Designing a nanobody against YtxJ

This site on YtxJ, a bacillithiol system redox-active protein from Bacillaceae, mixes nonpolar side chains with charged groups and exposed backbone, spread over helices and loops. A binder has to cover the nonpolar surface while replacing the hydrogen bonds that polar groups lose as water is displaced.

Target sequence: MPLKQIYEESEFKLILEKESAFLLFKHSLTCPISRGAFDQFTAYLEEHNEINGYYLTVQDSRPLSNFIANHFAIKHESPQIFYIKSGEVKWHTSHGEITKETIEKFTL

Starting nanobody: QLQLVESGGGLVQAGGSLRLSCTASGSPAAMGWFRQGPGKEREFVAVIIFSNGNTYYVDSVKGRFTISRDNAKNTLYLQMNSLKSEDTAVYYCAAAGLDYSDDGYWGKGTRVTVSS

Folding the sequences together gives this model.
Amino acid sequence: MPLKQIYEESEFKLILEKESAFLLFKHSLTCPISRGAFDQFTAYLEEHNEINGYYLTVQDSRPLSNFIANHFAIKHESPQIFYIKSGEVKWHTSHGEITKETIEKFTL
Amino acid sequence: QLQLVESGGGLVQAGGSLRLSCTASGSPAAMGWFRQGPGKEREFVAVIIFSNGNTYYVDSVKGRFTISRDNAKNTLYLQMNSLKSEDTAVYYCAAAGLDYSDDGYWGKGTRVTVSS
């Protein structure tokens, strides 16, 4: 399962430079909806070892979370997932819409 | 701060039905139901997204459970049909807070017991 927690802006910038496509998840440790969505995200990744998944927790990495919102001009939410390809957000969604099914649909 | 109050739990025979209710004291972005069976971890059951009305369910309840809401009363429902003994659990209402808050909220739970 290619899933890794990131903490800092510098890590994210390296991923943007080296990865042609990846998934990024904003997780909140204090939100039950976020835990359910995170389980859907990991279930997707267990079946798709060809794509790397990354996550941050807003509790550990608020500055990185803010950087991502500003960098892509996409309002912060948690839980929130991004499909990023060639440095651009191809798809994003949040809350209960984050399911294994929606991730499969929009990463085809 | 959101407060979530569940009701409608009880004892029911297998094959029977129950309707759970949850009243929210604020304006959540999404609400859902989770459950915790004896000796098990809390699991996702269903969610509804208030902005578009979309609903999502765990596979084990699809076709049997229906999540819905009453906008006028700020109330979330879970209609549970064709109940099985494995549906026995404490059912929790859960909510995602406002977009600027990363906190979520749980209700205190309502117990559902399905007897064979």
């Amino acid at each position: 399962m290619p899933l890794k927690q990131i903490y800092e802006e510098s890590e994210f910038k390296l991923i943007l430079e080296k990865e042609s496509a990846f998934l990024l998840f904003k997780h909140s440790l204090t939100c039950p909806i976020s835990r359910g969505a995170f389980d859907q995200f990991t279930a997707y990744l267990e079946e798709h070892n060809e794509i790397n998944g990354y996550y941050l927790t807003v509790q550990d990495s608020r500055p990185l979370s803010n950087f991502i919102a500003n960098h892509f001009a996409i309002k912060h939410e948690s839980p929130q997932i991004f499909y990023i390809k060639s440095g651009e957000v191809k798809w994003h969604t949040s809350h209960g819409e984050i399911t294994k099914e929606t991730i499969e649909k929009f990463t085809l | 701060q959101l407060q979530l109050v569940e009701s409608g739990g009880g004892l029911v025979q297998a094959g029977g039905s129950l309707r759970l209710s949850c009243t929210a004291s604020g304006s959540p972005a999404a609400m859902g139901w989770f459950r915790q069976g004896p000796g098990k971890e809390r699991e996702f059951v269903a969610v509804i997204i208030f902005s578009n009305g979309n609903t999502y369910y765990v596979d084990s309840v699809k076709g049997r459970f229906t999540i819905s809401r009453d906008n006028a009363k700020n109330t979330l429902y879970l209609q549970m049909n064709s109940l099985k003994s494995e549906d026995t659990a404490v059912y929790y209402c859960a909510a995602a807070g406002l977009d600027y808050s990363d906190d979520g909220y749980w209700g205190k739970g309502t117990r559902v017991t399905v007897s064979s």

All structures and effects on binding here are computational predictions, not measurements. Numbering runs sequentially along each chain and follows no antibody scheme. Target residues are labelled as such, and all others belong to the binder. Each variant is made from and compared with the incumbent, the best design so far.

Q: I49 grazes target G96. Where does I49->V stand against the starting design in predicted binding?

A: About level, so it is not kept. The variant has no reliable pose from which to read contacts.

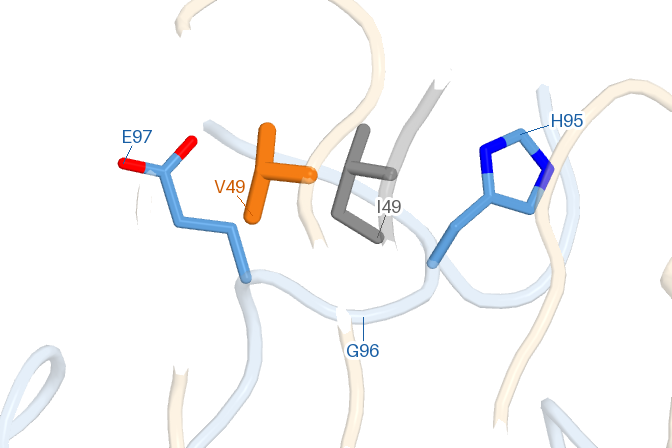
I49->V near target H95, G96 and E97, with the old side chain gray, the new one orange and target residues blue. These views use one predicted model apiece and draw its polar contacts as dashes; a bond that most other predictions lack is treated as absent in the text.

Q: A95 lightly touches target P32. Does A95->K raise, lower or preserve predicted binding?

A: It lowers it, and A95 stays. No dependable pose emerges, but a long, charged side chain may fit poorly here.

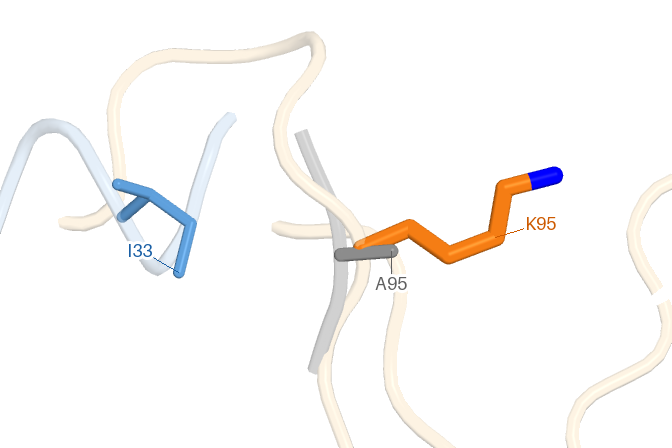
A95->K laid onto the earlier pose, near target I33.

Q: N54 has no consistent target contact. How does N54->H change predicted affinity?

A: It probably leaves it unchanged, and N54 stays. The pose is uncertain, though there seems to be little contact to lose.

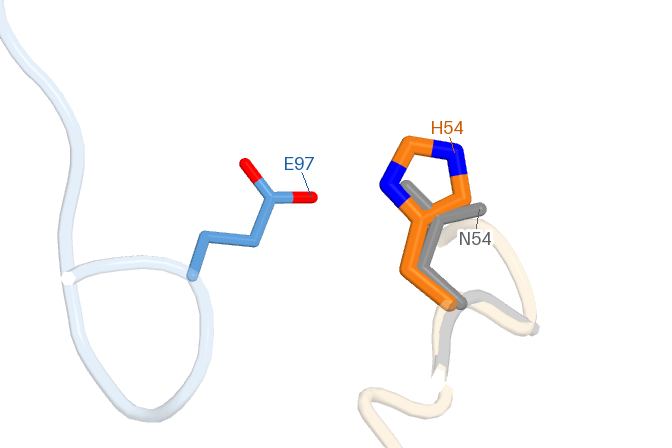
N54->H laid onto the earlier pose, near target E97.

Q: G104 shares a backbone-to-backbone hydrogen bond with target T30. Would G104->W make modelled binding worse or better?

A: Worse, so glycine remains. The variant cannot be placed reliably, and the bulky ring may keep the two backbones apart.

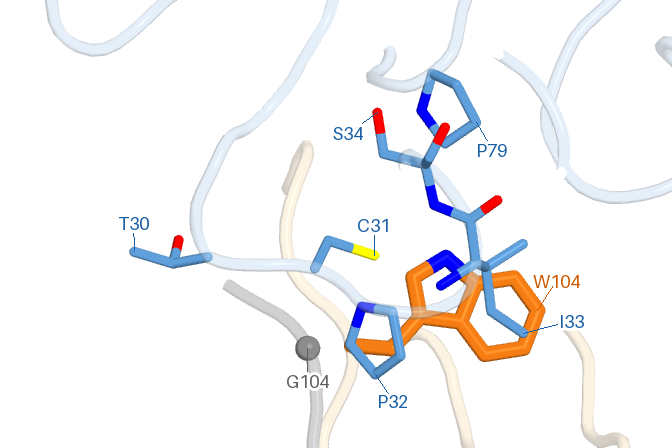
G104->W laid onto the earlier pose, near target T30, P32 and I33.

Q: V47 brushes target I33. Where does V47->G stand against the incumbent in predicted binding?

A: Roughly level, and it is not adopted. G47 has no steady contact, but the pose shifts, Y100 rests against target I33, and D102 gains a backbone hydrogen bond to target T30. These gains may offset the missing side chain.

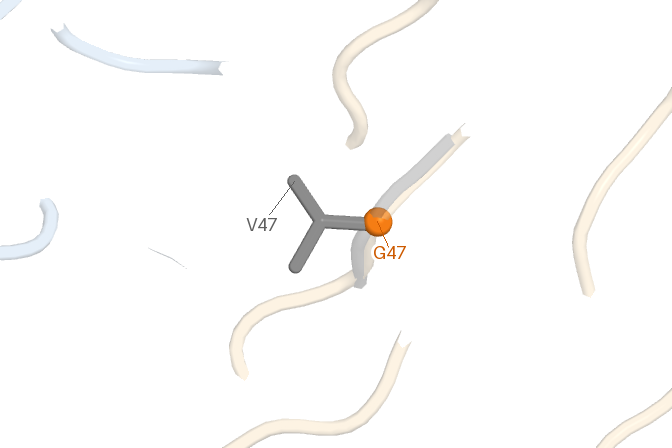
V47->G with the old binder laid onto the new pose and no target residue close enough to draw.

Q: A95 sits at the edge of target P32. Does A95->I raise, lower or preserve computed binding?

A: It lowers it and is dropped, with no trustworthy pose. Since lysine also loses ground, size is a likelier cause than charge.

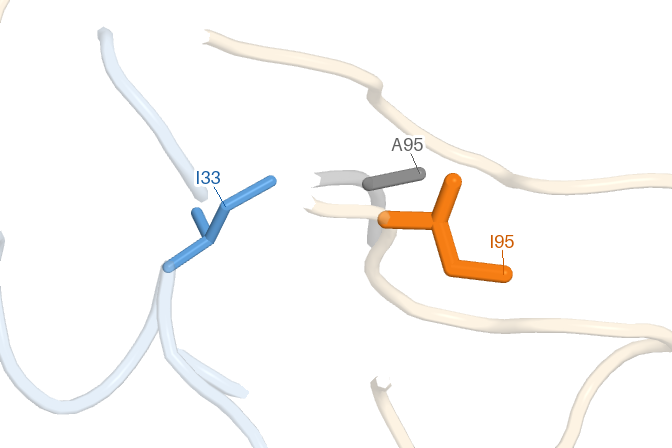
A95->I near target I33.

Q: How does G104->Y, at the glycine hydrogen-bonded to the backbone of target T30, change predicted affinity?

A: It probably lowers it, and the incumbent stands. The pose is again unresolved, but the two aromatic substitutions suggest too little room for a ring.

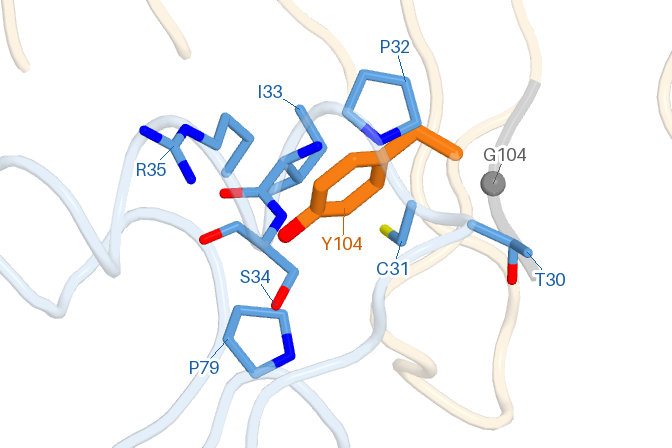
G104->Y laid onto the earlier pose, near target T30, P32 and I33.

Q: A30 makes no lasting target contact. Would A30->D make predicted binding worse or better?

A: Better, and this variant becomes the incumbent. D30 hydrogen-bonds to the backbone of target G96, and the pose shifts. F34 gains packing against target R35 and G36, and R42 gains a backbone hydrogen bond to target R35. A96 loses its packing against target I33, as does D102 against target H76. The carboxylate plausibly anchors the new pose by accepting a bond from a backbone NH.

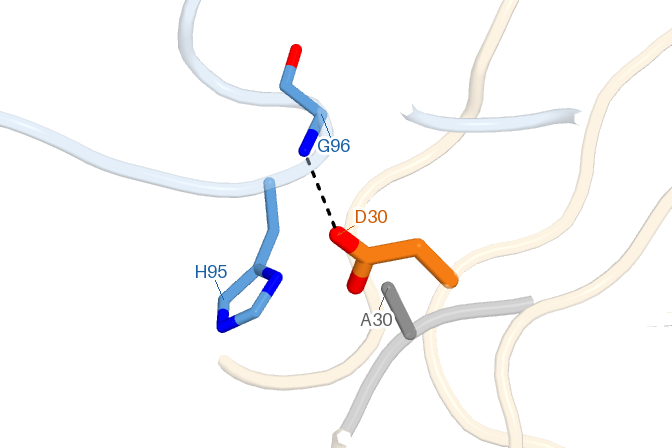
A30->D near target H95 and G96.

Q: D99 has no regular partner on the target. Where does D99->R stand against the incumbent in modelled binding?

A: About level, so D99 stays. R99 lies against target E77 in a salt bridge, hydrogen-bonds to target S94 and makes a backbone hydrogen bond to target H95. Other contacts also form, but F34 loses packing with target R35, and Y100 with target H95. Gains and losses may cancel.

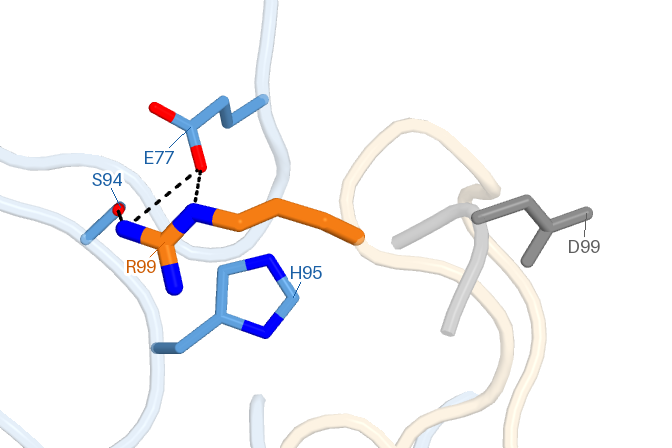
D99->R near target E77, S94 and H95, with the old binder laid onto the new pose.

Q: A95 now skims target P32 and I33. With D30 present, does A95->K raise, lower or preserve predicted binding?

A: It lowers it sharply and is discarded. There is no reliable pose, and lysine presumably remains too large.

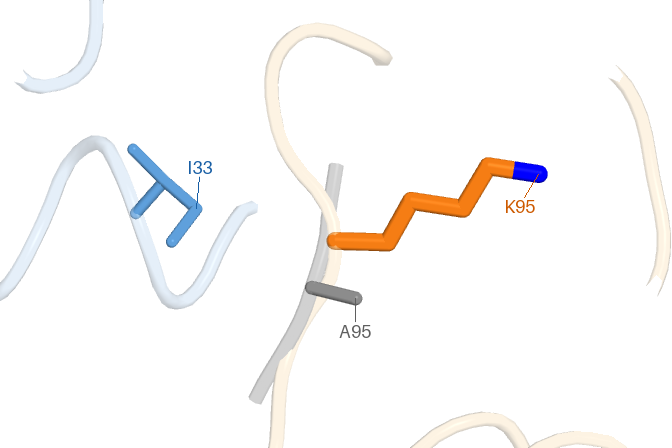
A95->K near target I33.

Q: D102 forms a salt bridge with target R62, hydrogen bonds with target H76 and S78, and backbone hydrogen bonds with target S28 and T30, while resting on target V58. How does D102->Q change expected affinity?

A: It probably lowers it, so D102 stays. The pose is uncertain, but a longer, neutral side chain likely suits this polar cluster less well.

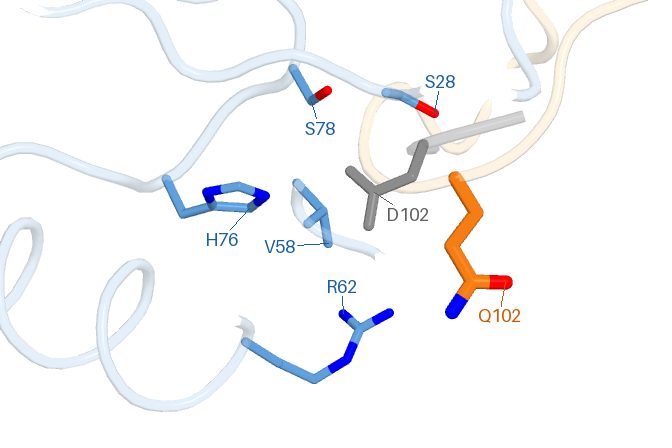
D102->Q among target S28, V58, R62, H76 and S78.

Q: Y105 just reaches target P32. Would Y105->R make computed binding worse or better?

A: Worse, and Y105 is retained. R105 touches target P32 just as lightly. V47 gains packing with target G96, but F34 loses it with target R35, and D59 loses its salt bridge to target K100. The cost may therefore be indirect.

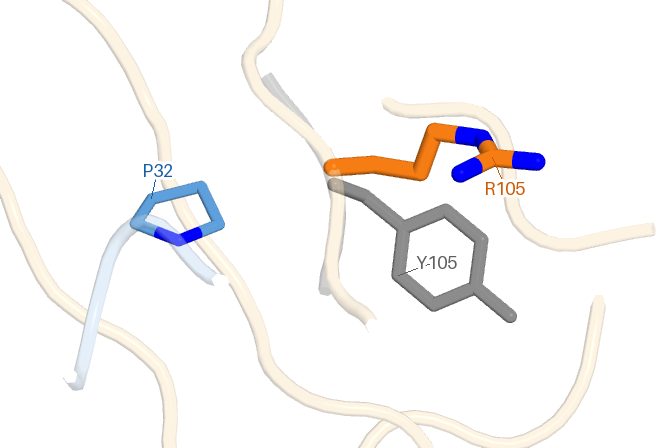
Y105->R near target P32.

Q: D102 pairs with target R62 amid hydrogen bonds to target S28, T30, H76 and S78. Where does D102->N stand in predicted binding?

A: Behind the incumbent, which stays. N102 only grazes target S28 and C31, although V47 gains contact with target G96. Asparagine is nearly the size of aspartate, so both amide variants point to a need for the negative charge.

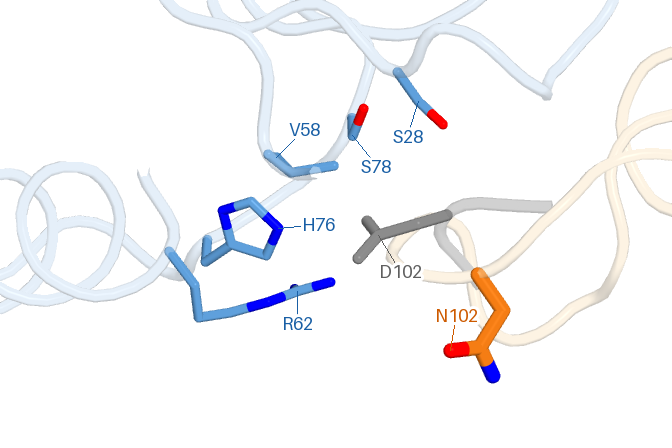
D102->N among target S28, V58, R62, H76 and S78.

Q: A96 makes only glancing contact with target I33. Does A96->L raise, lower or preserve modelled binding?

A: It raises it greatly, and L96 joins D30 in the incumbent. Leucine nestles against target I33 and H95. V47 gains packing with target G96, while F34 loses it with target R35. Leucine probably fills a gap that alanine cannot span, burying nonpolar surface.

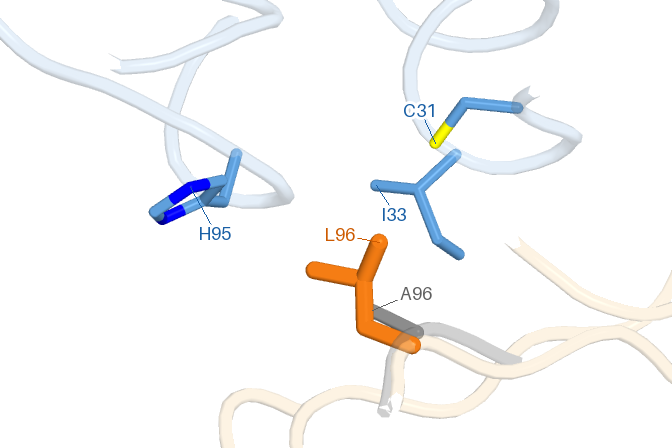
A96->L near target C31, I33 and H95.

Q: I49 now lies against target G96 and E97. How does I49->V change predicted affinity in this setting?

A: It probably raises it, and V49 is carried forward. Valine keeps both contacts, F34 regains target R35, and F44 adds a backbone hydrogen bond to target D39. The same mutation is neutral in the starting design, so trimming this side chain may help only once it presses on the target.

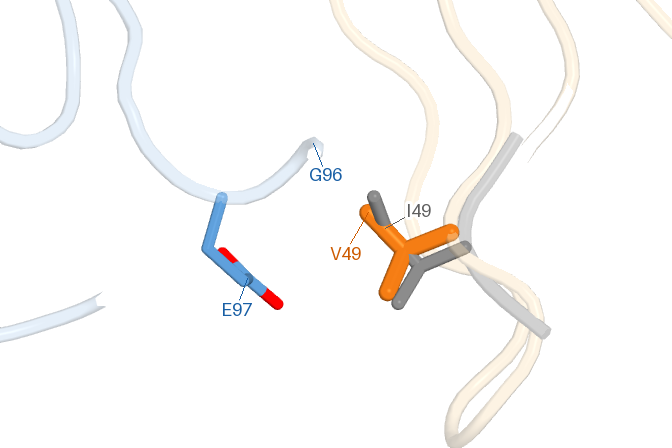
I49->V near target G96 and E97.

Q: L96 sits against target I33 and H95. Would L96->W make predicted binding worse or better?

A: Much worse, so leucine stays. W96 contacts target C31, I33, P79 and H95, and E41 gains a salt bridge to target R35, while F44 loses its bond to target D39. The contacts alone do not explain so large a drop, though the ring may overfill the space.

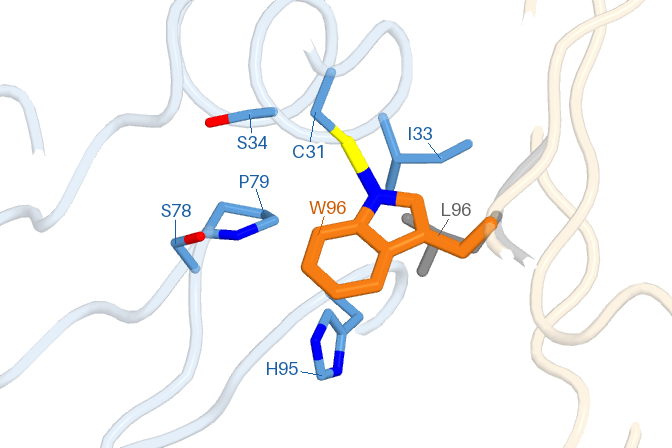
L96->W near target C31, I33, P79 and H95.

Q: A95 now has only a faint contact with target I33. Where does A95->I stand against this incumbent in computed binding?

A: Far behind, and it is rejected. No convincing pose emerges. With so little target contact here, extra bulk may be disturbing the binder's own loop.

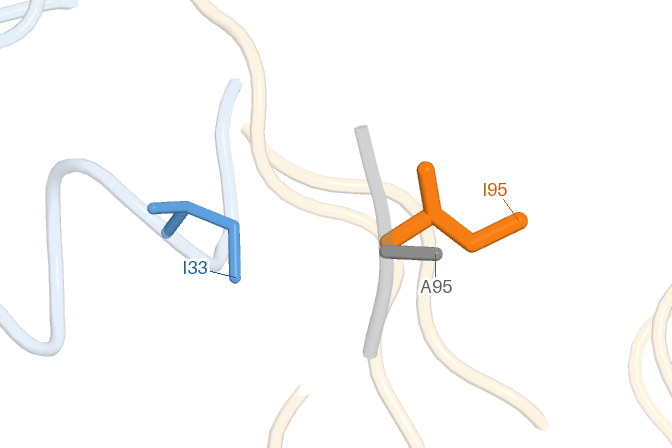
A95->I laid onto the earlier pose, near target I33.

Q: D30 hydrogen-bonds to the backbone of target G96. Does D30->I raise, lower or preserve predicted binding?

A: It lowers it severely, and D30 stays. The pose is unresolved, but an isoleucine side chain, like the original alanine, cannot make that bond, which likely contributes.

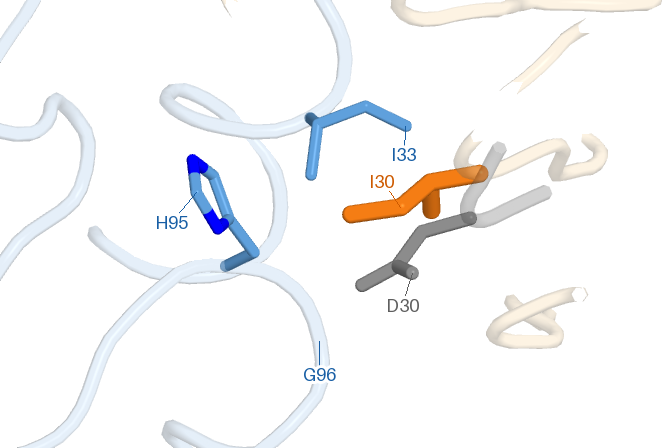
D30->I near target I33, H95 and G96.

The best design overall is A30D, I49V and A96L combined, written A30->D/I49->V/A96->L. It has a confidently modelled interface and is predicted to bind far better than the start.

Final sequence: QLQLVESGGGLVQAGGSLRLSCTASGSPADMGWFRQGPGKEREFVAVIVFSNGNTYYVDSVKGRFTISRDNAKNTLYLQMNSLKSEDTAVYYCAALGLDYSDDGYWGKGTRVTVSS

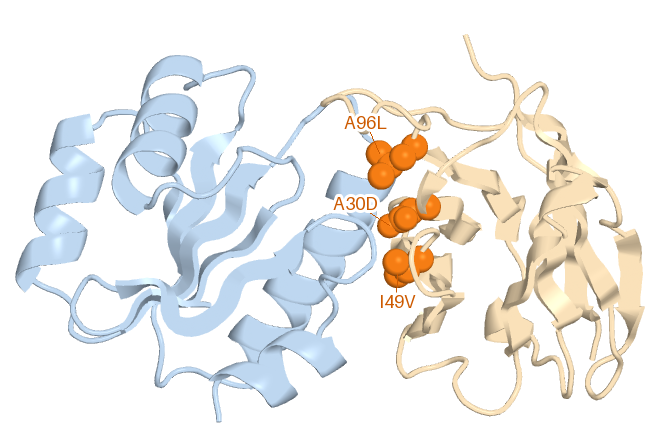
The final complex, with the target pale blue, the binder pale orange and side chains that differ from the start as orange spheres.

Against this target, the predictions favor two aspartate anchors and a medium-sized nonpolar contact. D30 meets the backbone of target G96, D102 engages target R62, H76 and S78, and L96 covers target I33 and H95. With these in place, valine is preferred to isoleucine at binder position 49, beside target G96 and E97. Aromatic residues extend the modelled interface, with F34 and W106 on target P32 and R35 and Y56 around target E97, though no variant tests them.

The predictions also favor keeping A95 small and G104 free of bulky rings where its backbone meets target T30. They argue against neutral amides at binder position 102, isoleucine at 30, tryptophan at 96 and arginine at 105. Extra contacts alone, as with R99 or W96, do not ensure better predicted binding.